Q: The target is a bacterial IS110 family transposase, possibly just one domain of it: MIYVEIDIAKDKHDCYIVTSDGVFISDNLRITNTLEGFNTLHSIISSNCQVASDVRIGLEATGHYGINLENFLRTKGYQLTIFNPLAVASFRKS

The starting antibody Fv, numbered sequentially along each chain, is: VH: EVQLVQSGAEVKKPGSSVKVSCKASGYILADHPLHWVRQAPGQGLEWIGYIWAKYGVKKYAQKFQGRVTLTSDKSTSTAYMELSSLRSEDTAVYYCARDNLDNYGLDVWGQGTTVTVSS VL: DIQMTQSPSSLSASVGDRVTITCRASEHVVEDLSWYQQKPGKVPKLLIYNADDLEEGVPSRFSGSGSGTDFTLTISSLQPEDVATYYCQHSYFYPYTFGQGTRLEIK

The two are predicted to dock like this:
């Protein structure tokens, strides 16, 4: 099981990739908001597992900056969880 | 111009090892996955594995796991494939090929290195 | 591993014919499929990527289609220089396996 958390920004996205055993595949991956950046992320994820169903991806909902990445990841067959930043903060506080 | 230039033909005995080099020019070798593919005489293409040095990624087809080692040297812009415990069925042309991250196609191929394994 | 199965294994056609080669994946690969041409004595050459996108410099008589598990390479009007073996390859999740190839000849 691979867990991916993505912090969305205008021009770049910060990605955190960890196994279910707590081993970091990457904690400092930054991709550009471009097809090349999106392909880089998918290639690193897919090099660490053999099926999309072994991957859990979370993105924060930050307006339109993440729409292209979200669409790309859905096209690749990943299941996404989109977090509202306020909802995430409330959940962590609880 | 992007090019991949491979080392010359090798004749090897069963049980030995071979190390094929692939020198890249016109791009930064580590920035793209580099694939290794072989073709036995009269046969199809067989994926061996790939290396993506920028991210420390190396993956091998299960058939080659334990016998193949992929490395690269940033200072010489050269990748290497080492195949150990050679058998006669390893006789093939070995290619390196660059992964184009924009579309995942293998858009640049080396000229191939013929490895012949015979007693 | 995802197995790629091409059909037919070989075929002969006349100049000007429409030629169709199919590729079936044992598992869904979305649209992550490429086609390669290998002429006799030459290295493979990328023709099609992302199932249906034509690589720069490839003649427009070549086209690709399909998604998921079933893919097709089409040559709309066969030319003499198209004598080659054609391979599909998926690029979805490793290992990135090739089809066994389709040998195309001129009658």
């Amino acid at each position: 099981m691979i867990y991916v958390e993505i912090d969305i920004a205008k021009d770049k996205h910060d990605c955190y990739i960890v196994t279910s055993d707590g081993v970091f595949i990457s904690d400092n991956l930054r991709i550009t908001n471009t097809l090349e950046g999106f392909n880089t992320l998918h290639s690193i994820i897919s090099s660490n597992c053999q099926v999309a169903s072994d991957v859990r991806i979370g993105l924060e909902a930050t307006g339109h900056y993440g729409i292209n990445l979200e669409n790309f990841l859905r096209t690749k067959g990943y299941q996404l969880t989109i977090f509202n930043p306020l909802a995430v903060a409330s959940f962590r506080k609880s | 111009e992007v090019q991949l230039v491979q080392s010359g033909a090798e004749v090897k005995k069963p049980g030995s090892s071979v190390k094929v080099s692939c020198k890249a020019s016109g791009y930064i070798l580590a920035d793209h996955p580099l694939h290794w593919v072989r073709q036995a005489p009269g046969q199809g293409l067989e994926w061996i594995g790939y290396i993506w040095a920028k991210y420390g990624v190396k993956k091998y087809a299960q058939k080659f796991q334990g016998r193949v080692t992929l490395t690269s040297d940033k200072s010489t812009s050269t990748a290497y494939m080492e195949l150990s415990s050679l058998r006669s069925e390893d006789t093939a042309v070995y290619y390196c090929a660059r992964d184009n991250l924009d579309n995942y196609g293998l858009d640049v191929w080396g000229q191939g290195t013929t490895v012949t394994v015979s007693s | 591993d995802i197995q790629m199965t091409q059909s037919p294994s070989s075929l002969s056609a006349s100049v000007g014919d429409r030629v169709t080669i199919t590729c079936r994946a044992s598992e869904h690969v979305v649209e992550d499929l490429s086609w390669y041409q290998q002429k006799p004595g030459k290295v493979p050459k990328l023709l099609i990527y992302n199932a249906d996108d034509l690589e720069e410099g490839v003649p427009s008589r070549f086209s690709g289609s399909g998604s998921g598990t079933d893919f097709t390479l089409t040559i709309s009007s066969l030319q003499p220089e198209d004598v080659a073996t054609y391979y599909c390859q998926h690029s979805y999740f490793y290992p990135y396996t090739f089809g066994q190839g389709t040998r195309l000849e001129i009658k």

A: None of these binders has been made or tested, so every structure and outcome here is a prediction.

Q: Light P95, in CDR-L3, only grazes target Q50. Assuming the P95V variant were built, would it bind better than the starting design, our template?

A: Probably not; it is predicted to fall far short, with no reliable binding pose. So faint a contact hardly explains that. Proline restricts the backbone, so it may hold this loop in shape.

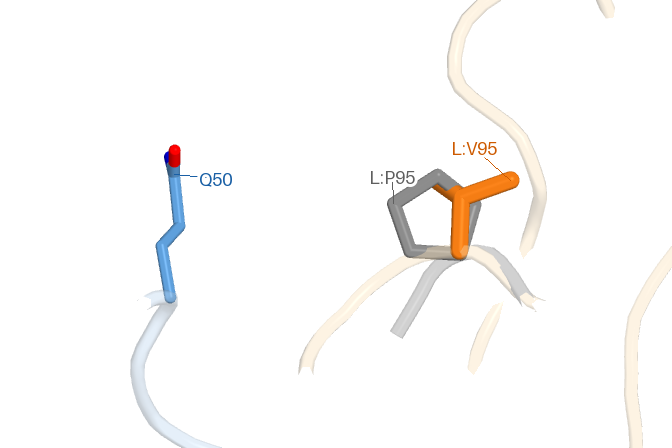
Light P95V beside target Q50, with the old side chain gray, the new one orange and the target blue. Here and below, any dashes link polar atoms that lie close in one sampled model; the text goes by what most predictions agree on, which may be fewer bonds.

Q: Heavy I28, in CDR-H1, has no lasting target contact. Heavy D102, in CDR-H3, hydrogen-bonds through its backbone to target N39 and lies near target E36, another acid. Are I28T and D102E together likely to strengthen binding?

A: No, the pair is predicted to be about neutral, so the template stays. Heavy T28 makes no steady contact either. Heavy E102 keeps the backbone bond but also the negative charge, so any repulsion presumably remains.

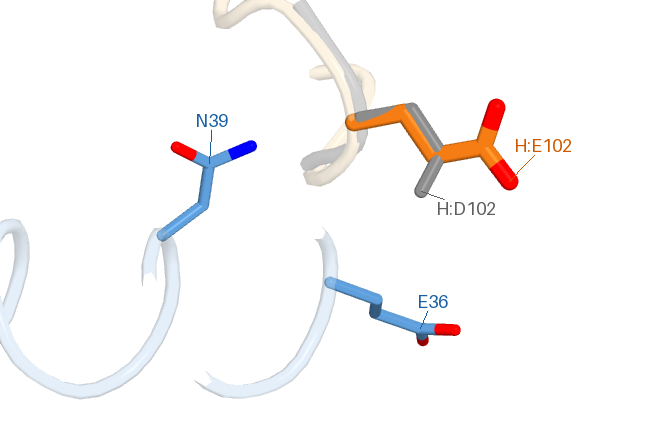
Heavy D102E with target E36 and N39.

Q: Consider light V30R, in CDR-L1, where the valine brushes target T75 and K76. Does it raise, lower or preserve binding?

A: It lowers predicted binding sharply, and the antibody can no longer be placed with confidence. A long, positive arginine may crowd this spot or repel target K76.

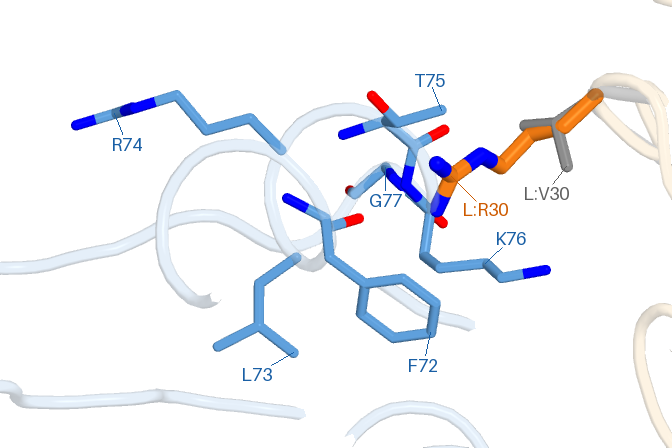
Light V30R laid onto the template's pose, near target R74, T75 and K76.

Q: Light Y92, in CDR-L3, lies against target H42 and K76. Its backbone hydrogen-bonds to that histidine, and its side chain to the lysine's backbone. Would a Y92L variant beat the template?

A: Probably not; it is expected to bind far worse. No dependable pose emerges. Leucine has neither the flat ring nor the hydroxyl, so it likely gives up both packing and a hydrogen bond.

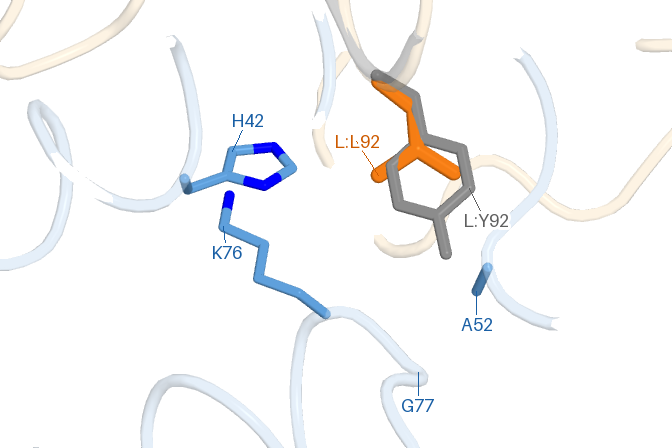
Light Y92L with target H42, A52, K76 and G77.

Q: Heavy L101, in CDR-H3, makes a backbone hydrogen bond to target N39. Light F93, in CDR-L3, nestles among target H42, S46, C49, Q50, V51, A52 and Y78. Is heavy L101K with light F93S likely to strengthen binding?

A: No, it probably weakens it greatly, and the modelled complex becomes uncertain. Serine would leave much of the phenylalanine's pocket empty, a plausible cause, though this variant cannot separate that from the new lysine's effect.

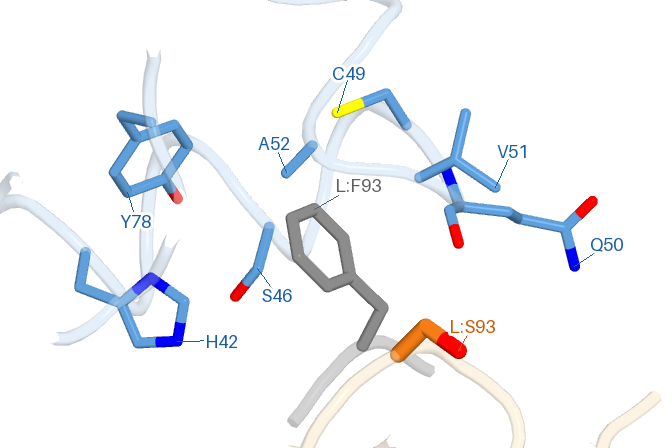
Light F93S laid onto the template's pose, among target H42, S46, V51 and Y78.

Q: Consider light Y92Q, replacing the tyrosine that rests on target H42 and K76. Does it raise, lower or preserve binding?

A: It is predicted to lower it a great deal, leaving no trustworthy pose. Glutamine can form hydrogen bonds and leucine is hydrophobic, yet neither substitutes. The site seems to favor tyrosine's combination of ring and well-placed hydroxyl.

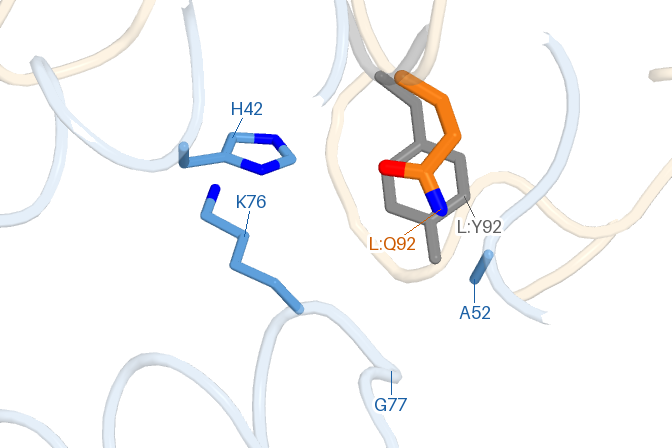
Light Y92Q with target H42, A52, K76 and G77.

Q: Light F93 fills the pocket lined by target H42, V51, Y78 and their neighbors. If F93N alone were built, would it outdo the template?

A: Probably not; computed binding is far poorer, with no settled arrangement. This time the loss belongs to position 93 alone. A small polar amide likely cannot replace the ring's broad nonpolar surface.

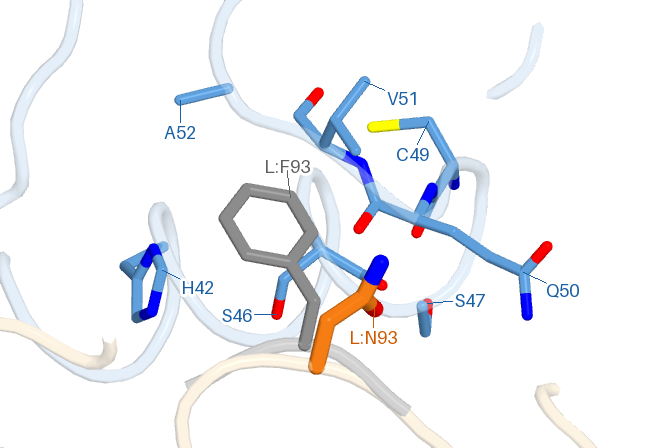
Light F93N laid onto the template's pose, near target H42, S46, C49 and V51.

Q: Heavy V57, in CDR-H2, makes only glancing contact with target S47. Is V57H likely to strengthen binding?

A: No, it probably weakens it severely, and the pose is left in doubt. The valine's contacts don't account for this. Perhaps the larger, more polar histidine does not fit here.

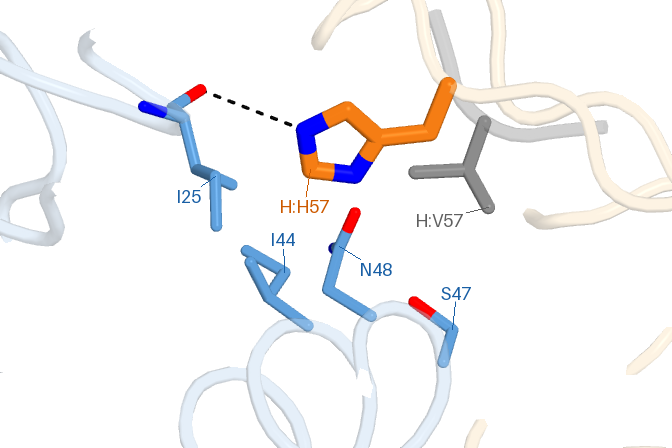
Heavy V57H with target I25, I44, S47 and N48.

Q: Light D32, in CDR-L1, forms a salt bridge with target K76, while light Y96, in CDR-L3, just reaches target S46. Consider D32S with Y96F. Does the pair raise, lower or preserve binding?

A: It lowers modelled binding steeply, and no convincing complex appears. Neutral serine cannot keep the salt bridge, which may be the reason, but removing the tyrosine's hydroxyl could matter too.

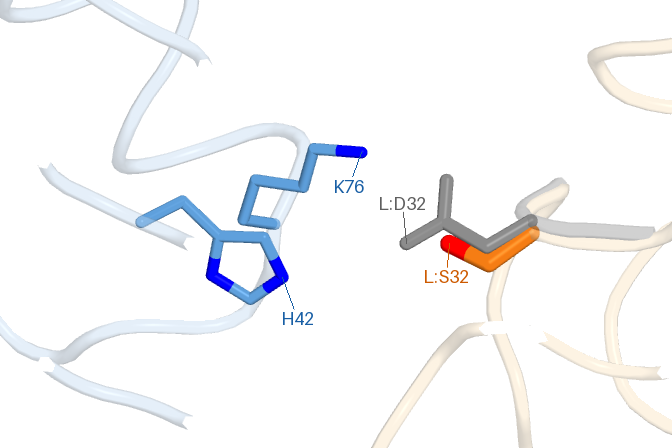
Light D32S laid onto the template's pose, with target H42 and K76.

Q: Next to light F93 in its pocket, light Y94 leans on target S47 and Q50. Would a variant with F93E and Y94F beat the template?

A: Probably not; it is predicted to trail far behind, without a clear way to dock. Burying a charged glutamate in the ring's place is likely costly. The effect of Y94F by itself remains unknown.

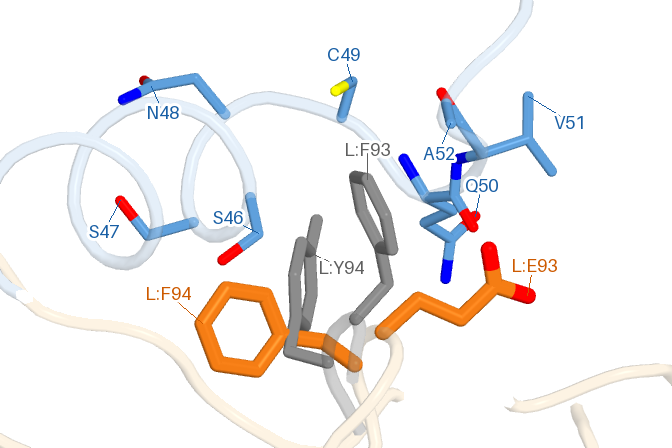
Light F93E and Y94F laid onto the template's pose, along target S46 through A52.

Q: Heavy D102 has its backbone bonded to target N39 and its charge close to target E36. Is D102S likely to strengthen binding?

A: Yes, predicted binding improves, and this variant becomes the template. Serine keeps the backbone bond and now rests against target E36, although heavy Y55 loses contact with target T40. Relief of charge repulsion is the likely reason, which also fits the lack of gain in the variant with glutamate here.

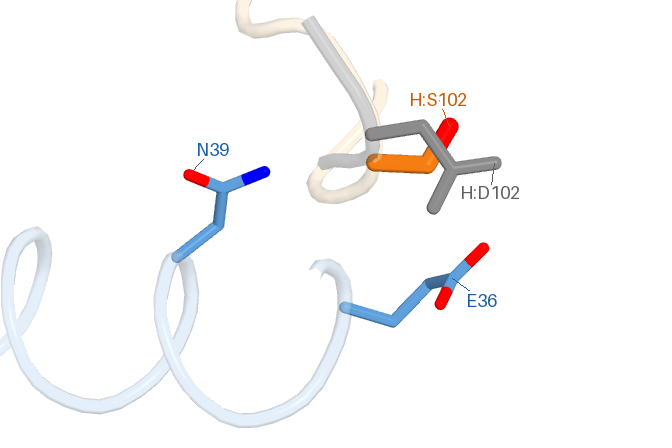
Heavy D102S with target E36 and N39.

Q: In this template heavy Y104, in CDR-H3, touches target N39 and H42, and hydrogen-bonds to that asparagine's side chain and backbone. Light E31, in CDR-L1, has no steady contact. Consider heavy Y104L with light E31T. Does it raise, lower or preserve binding?

A: It raises predicted binding, so both changes join the template. Heavy L104 keeps only the packing against target N39. Meanwhile heavy Y55 regains target T40, heavy L101 meets target E36, and light Y94 loses a contact with target C49. The smaller leucine may let neighboring residues settle more favorably, but neither change can take sole credit.

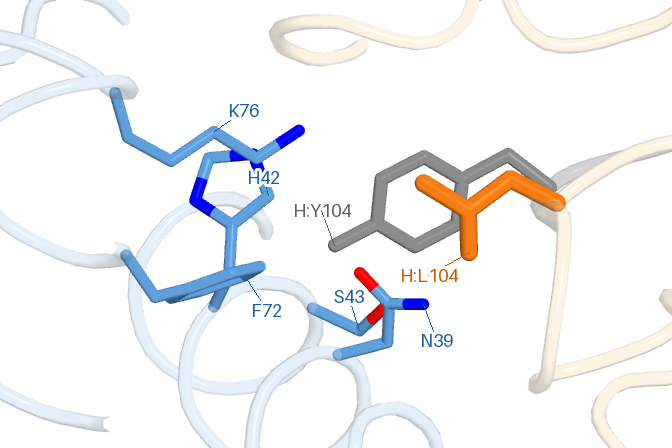
Heavy Y104L with target N39, H42 and S43.

Q: Light F93 still occupies its pocket by target H42, V51 and Y78. Assuming F93A were built, would it beat the new template?

A: Probably not; it is expected to fall far short, and its placement is unreliable. Alanine is nonpolar, so polarity alone seems not to explain the losses at this position. The pocket probably needs bulk as well.

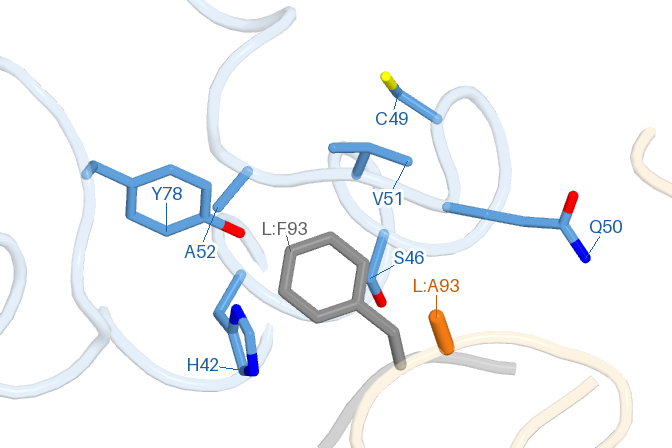
Light F93A among target H42, S46, V51, A52 and Y78.

Q: Heavy Y55, in CDR-H2, covers target L29, T40 and I44. Is Y55V likely to strengthen binding?

A: No, it probably weakens it, though less drastically than the earlier losses. Valine reaches only target I44, and light Y92 loses its backbone bond to target H42. Valine appears too short to span this largely hydrophobic patch, and the tyrosine stays.

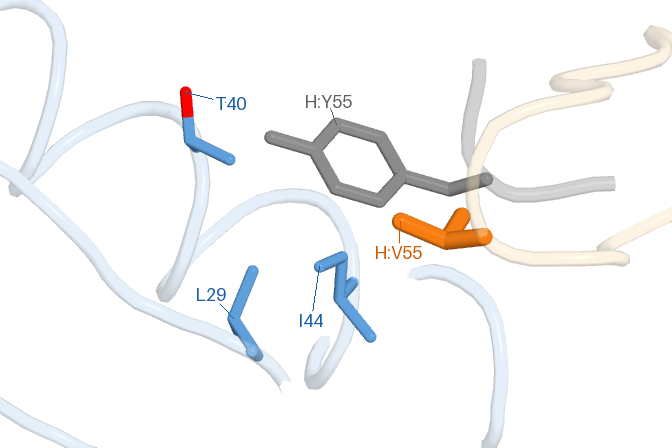
Heavy Y55V with target L29, T40 and I44.

Q: Consider light T31D, where the threonine has no lasting contact with the target. Does it raise, lower or preserve binding?

A: It roughly preserves computed binding, and the template keeps threonine. Aspartate finds no steady partner either. Since restoring an acid here matters little, heavy Y104L may have driven the earlier paired gain, though that evidence is indirect.

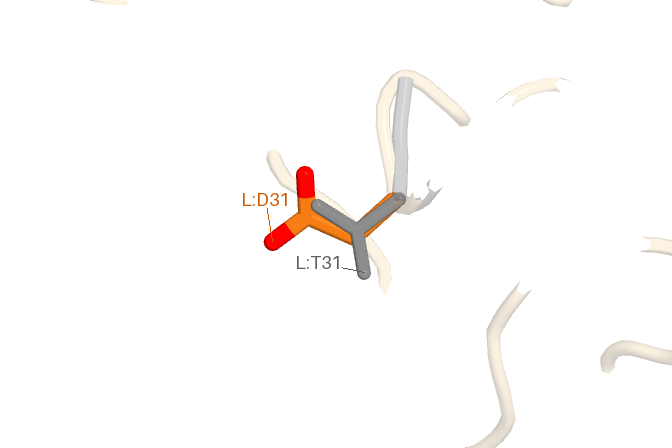
Light T31D, with no target residue close enough to draw.

Q: Heavy W52, in CDR-H2, sits against target T40 and S43. If W52H were built, would it beat the template?

A: Most likely, yes; it is predicted to bind better and is carried forward. Histidine itself only skims target T40, but heavy Y50 and light Y94 gain hydrogen bonds to target S43, and heavy V57 now presses on target I44. The smaller ring seems to give its neighbors better access to the helix.

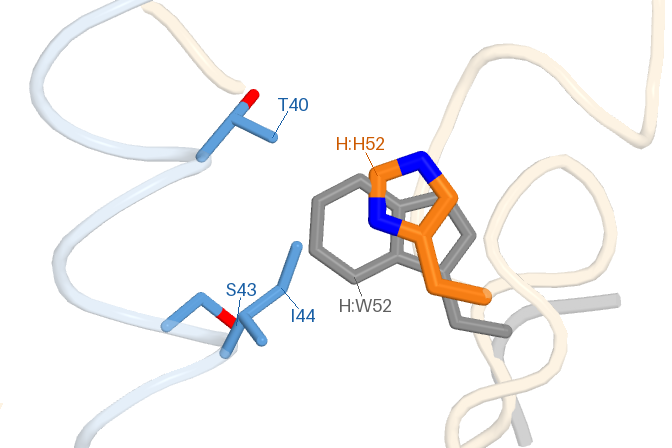
Heavy W52H with target T40, S43 and I44.

Q: Which design comes out best overall?

A: The one carrying heavy W52H, D102S and Y104L with light E31T. It is predicted to bind far better than the start, with a confidently modelled interface. Its sequence is: VH: EVQLVQSGAEVKKPGSSVKVSCKASGYILADHPLHWVRQAPGQGLEWIGYIHAKYGVKKYAQKFQGRVTLTSDKSTSTAYMELSSLRSEDTAVYYCARDNLSNLGLDVWGQGTTVTVSS VL: DIQMTQSPSSLSASVGDRVTITCRASEHVVTDLSWYQQKPGKVPKLLIYNADDLEEGVPSRFSGSGSGTDFTLTISSLQPEDVATYYCQHSYFYPYTFGQGTRLEIK

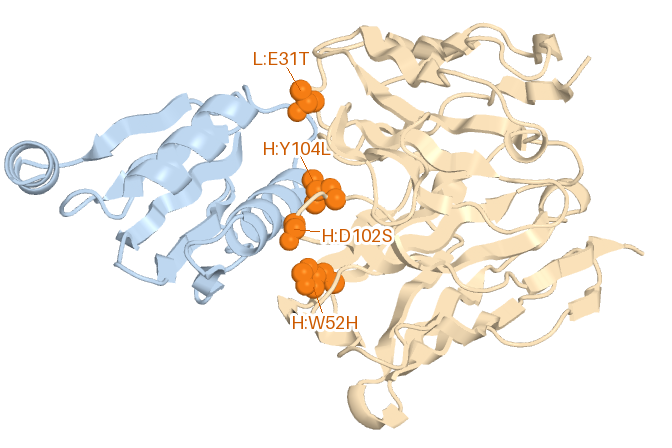
The whole final complex, with the target pale blue, the binder pale orange and the changed side chains as orange spheres.

Q: What does this target want from a binder?

A: On the light chain, the predictions favor aromatic rings in CDR-L3: F93 filling the pocket around target H42, V51 and Y78, and Y92 against target H42 and K76. Light Y94 contacts target S43, S46 and S47, and the acidic light D32 pairs with target K76, though neither light residue is ever changed alone.

On the heavy chain, they favor a large side chain such as Y55 across target L29, T40 and I44, and a compact V57 beside it. Histidine is preferred to tryptophan at heavy 52, with heavy Y50 hydrogen-bonding to target S43 and S47. In CDR-H3, the backbones of L101 and S102 hold target N39 and L104 rests against it, while the small, neutral S102 hydrogen-bonds to target E36.

They argue against an acid facing target E36, arginine at light 30, histidine at heavy 57, valine in place of light P95, and shrinking light Y92, light F93 or heavy Y55. Light 31 seems tolerant. Overall, the predictions favor keeping those anchoring rings, removing the like charge, and accepting a smaller side chain where its neighbors can then reach the target.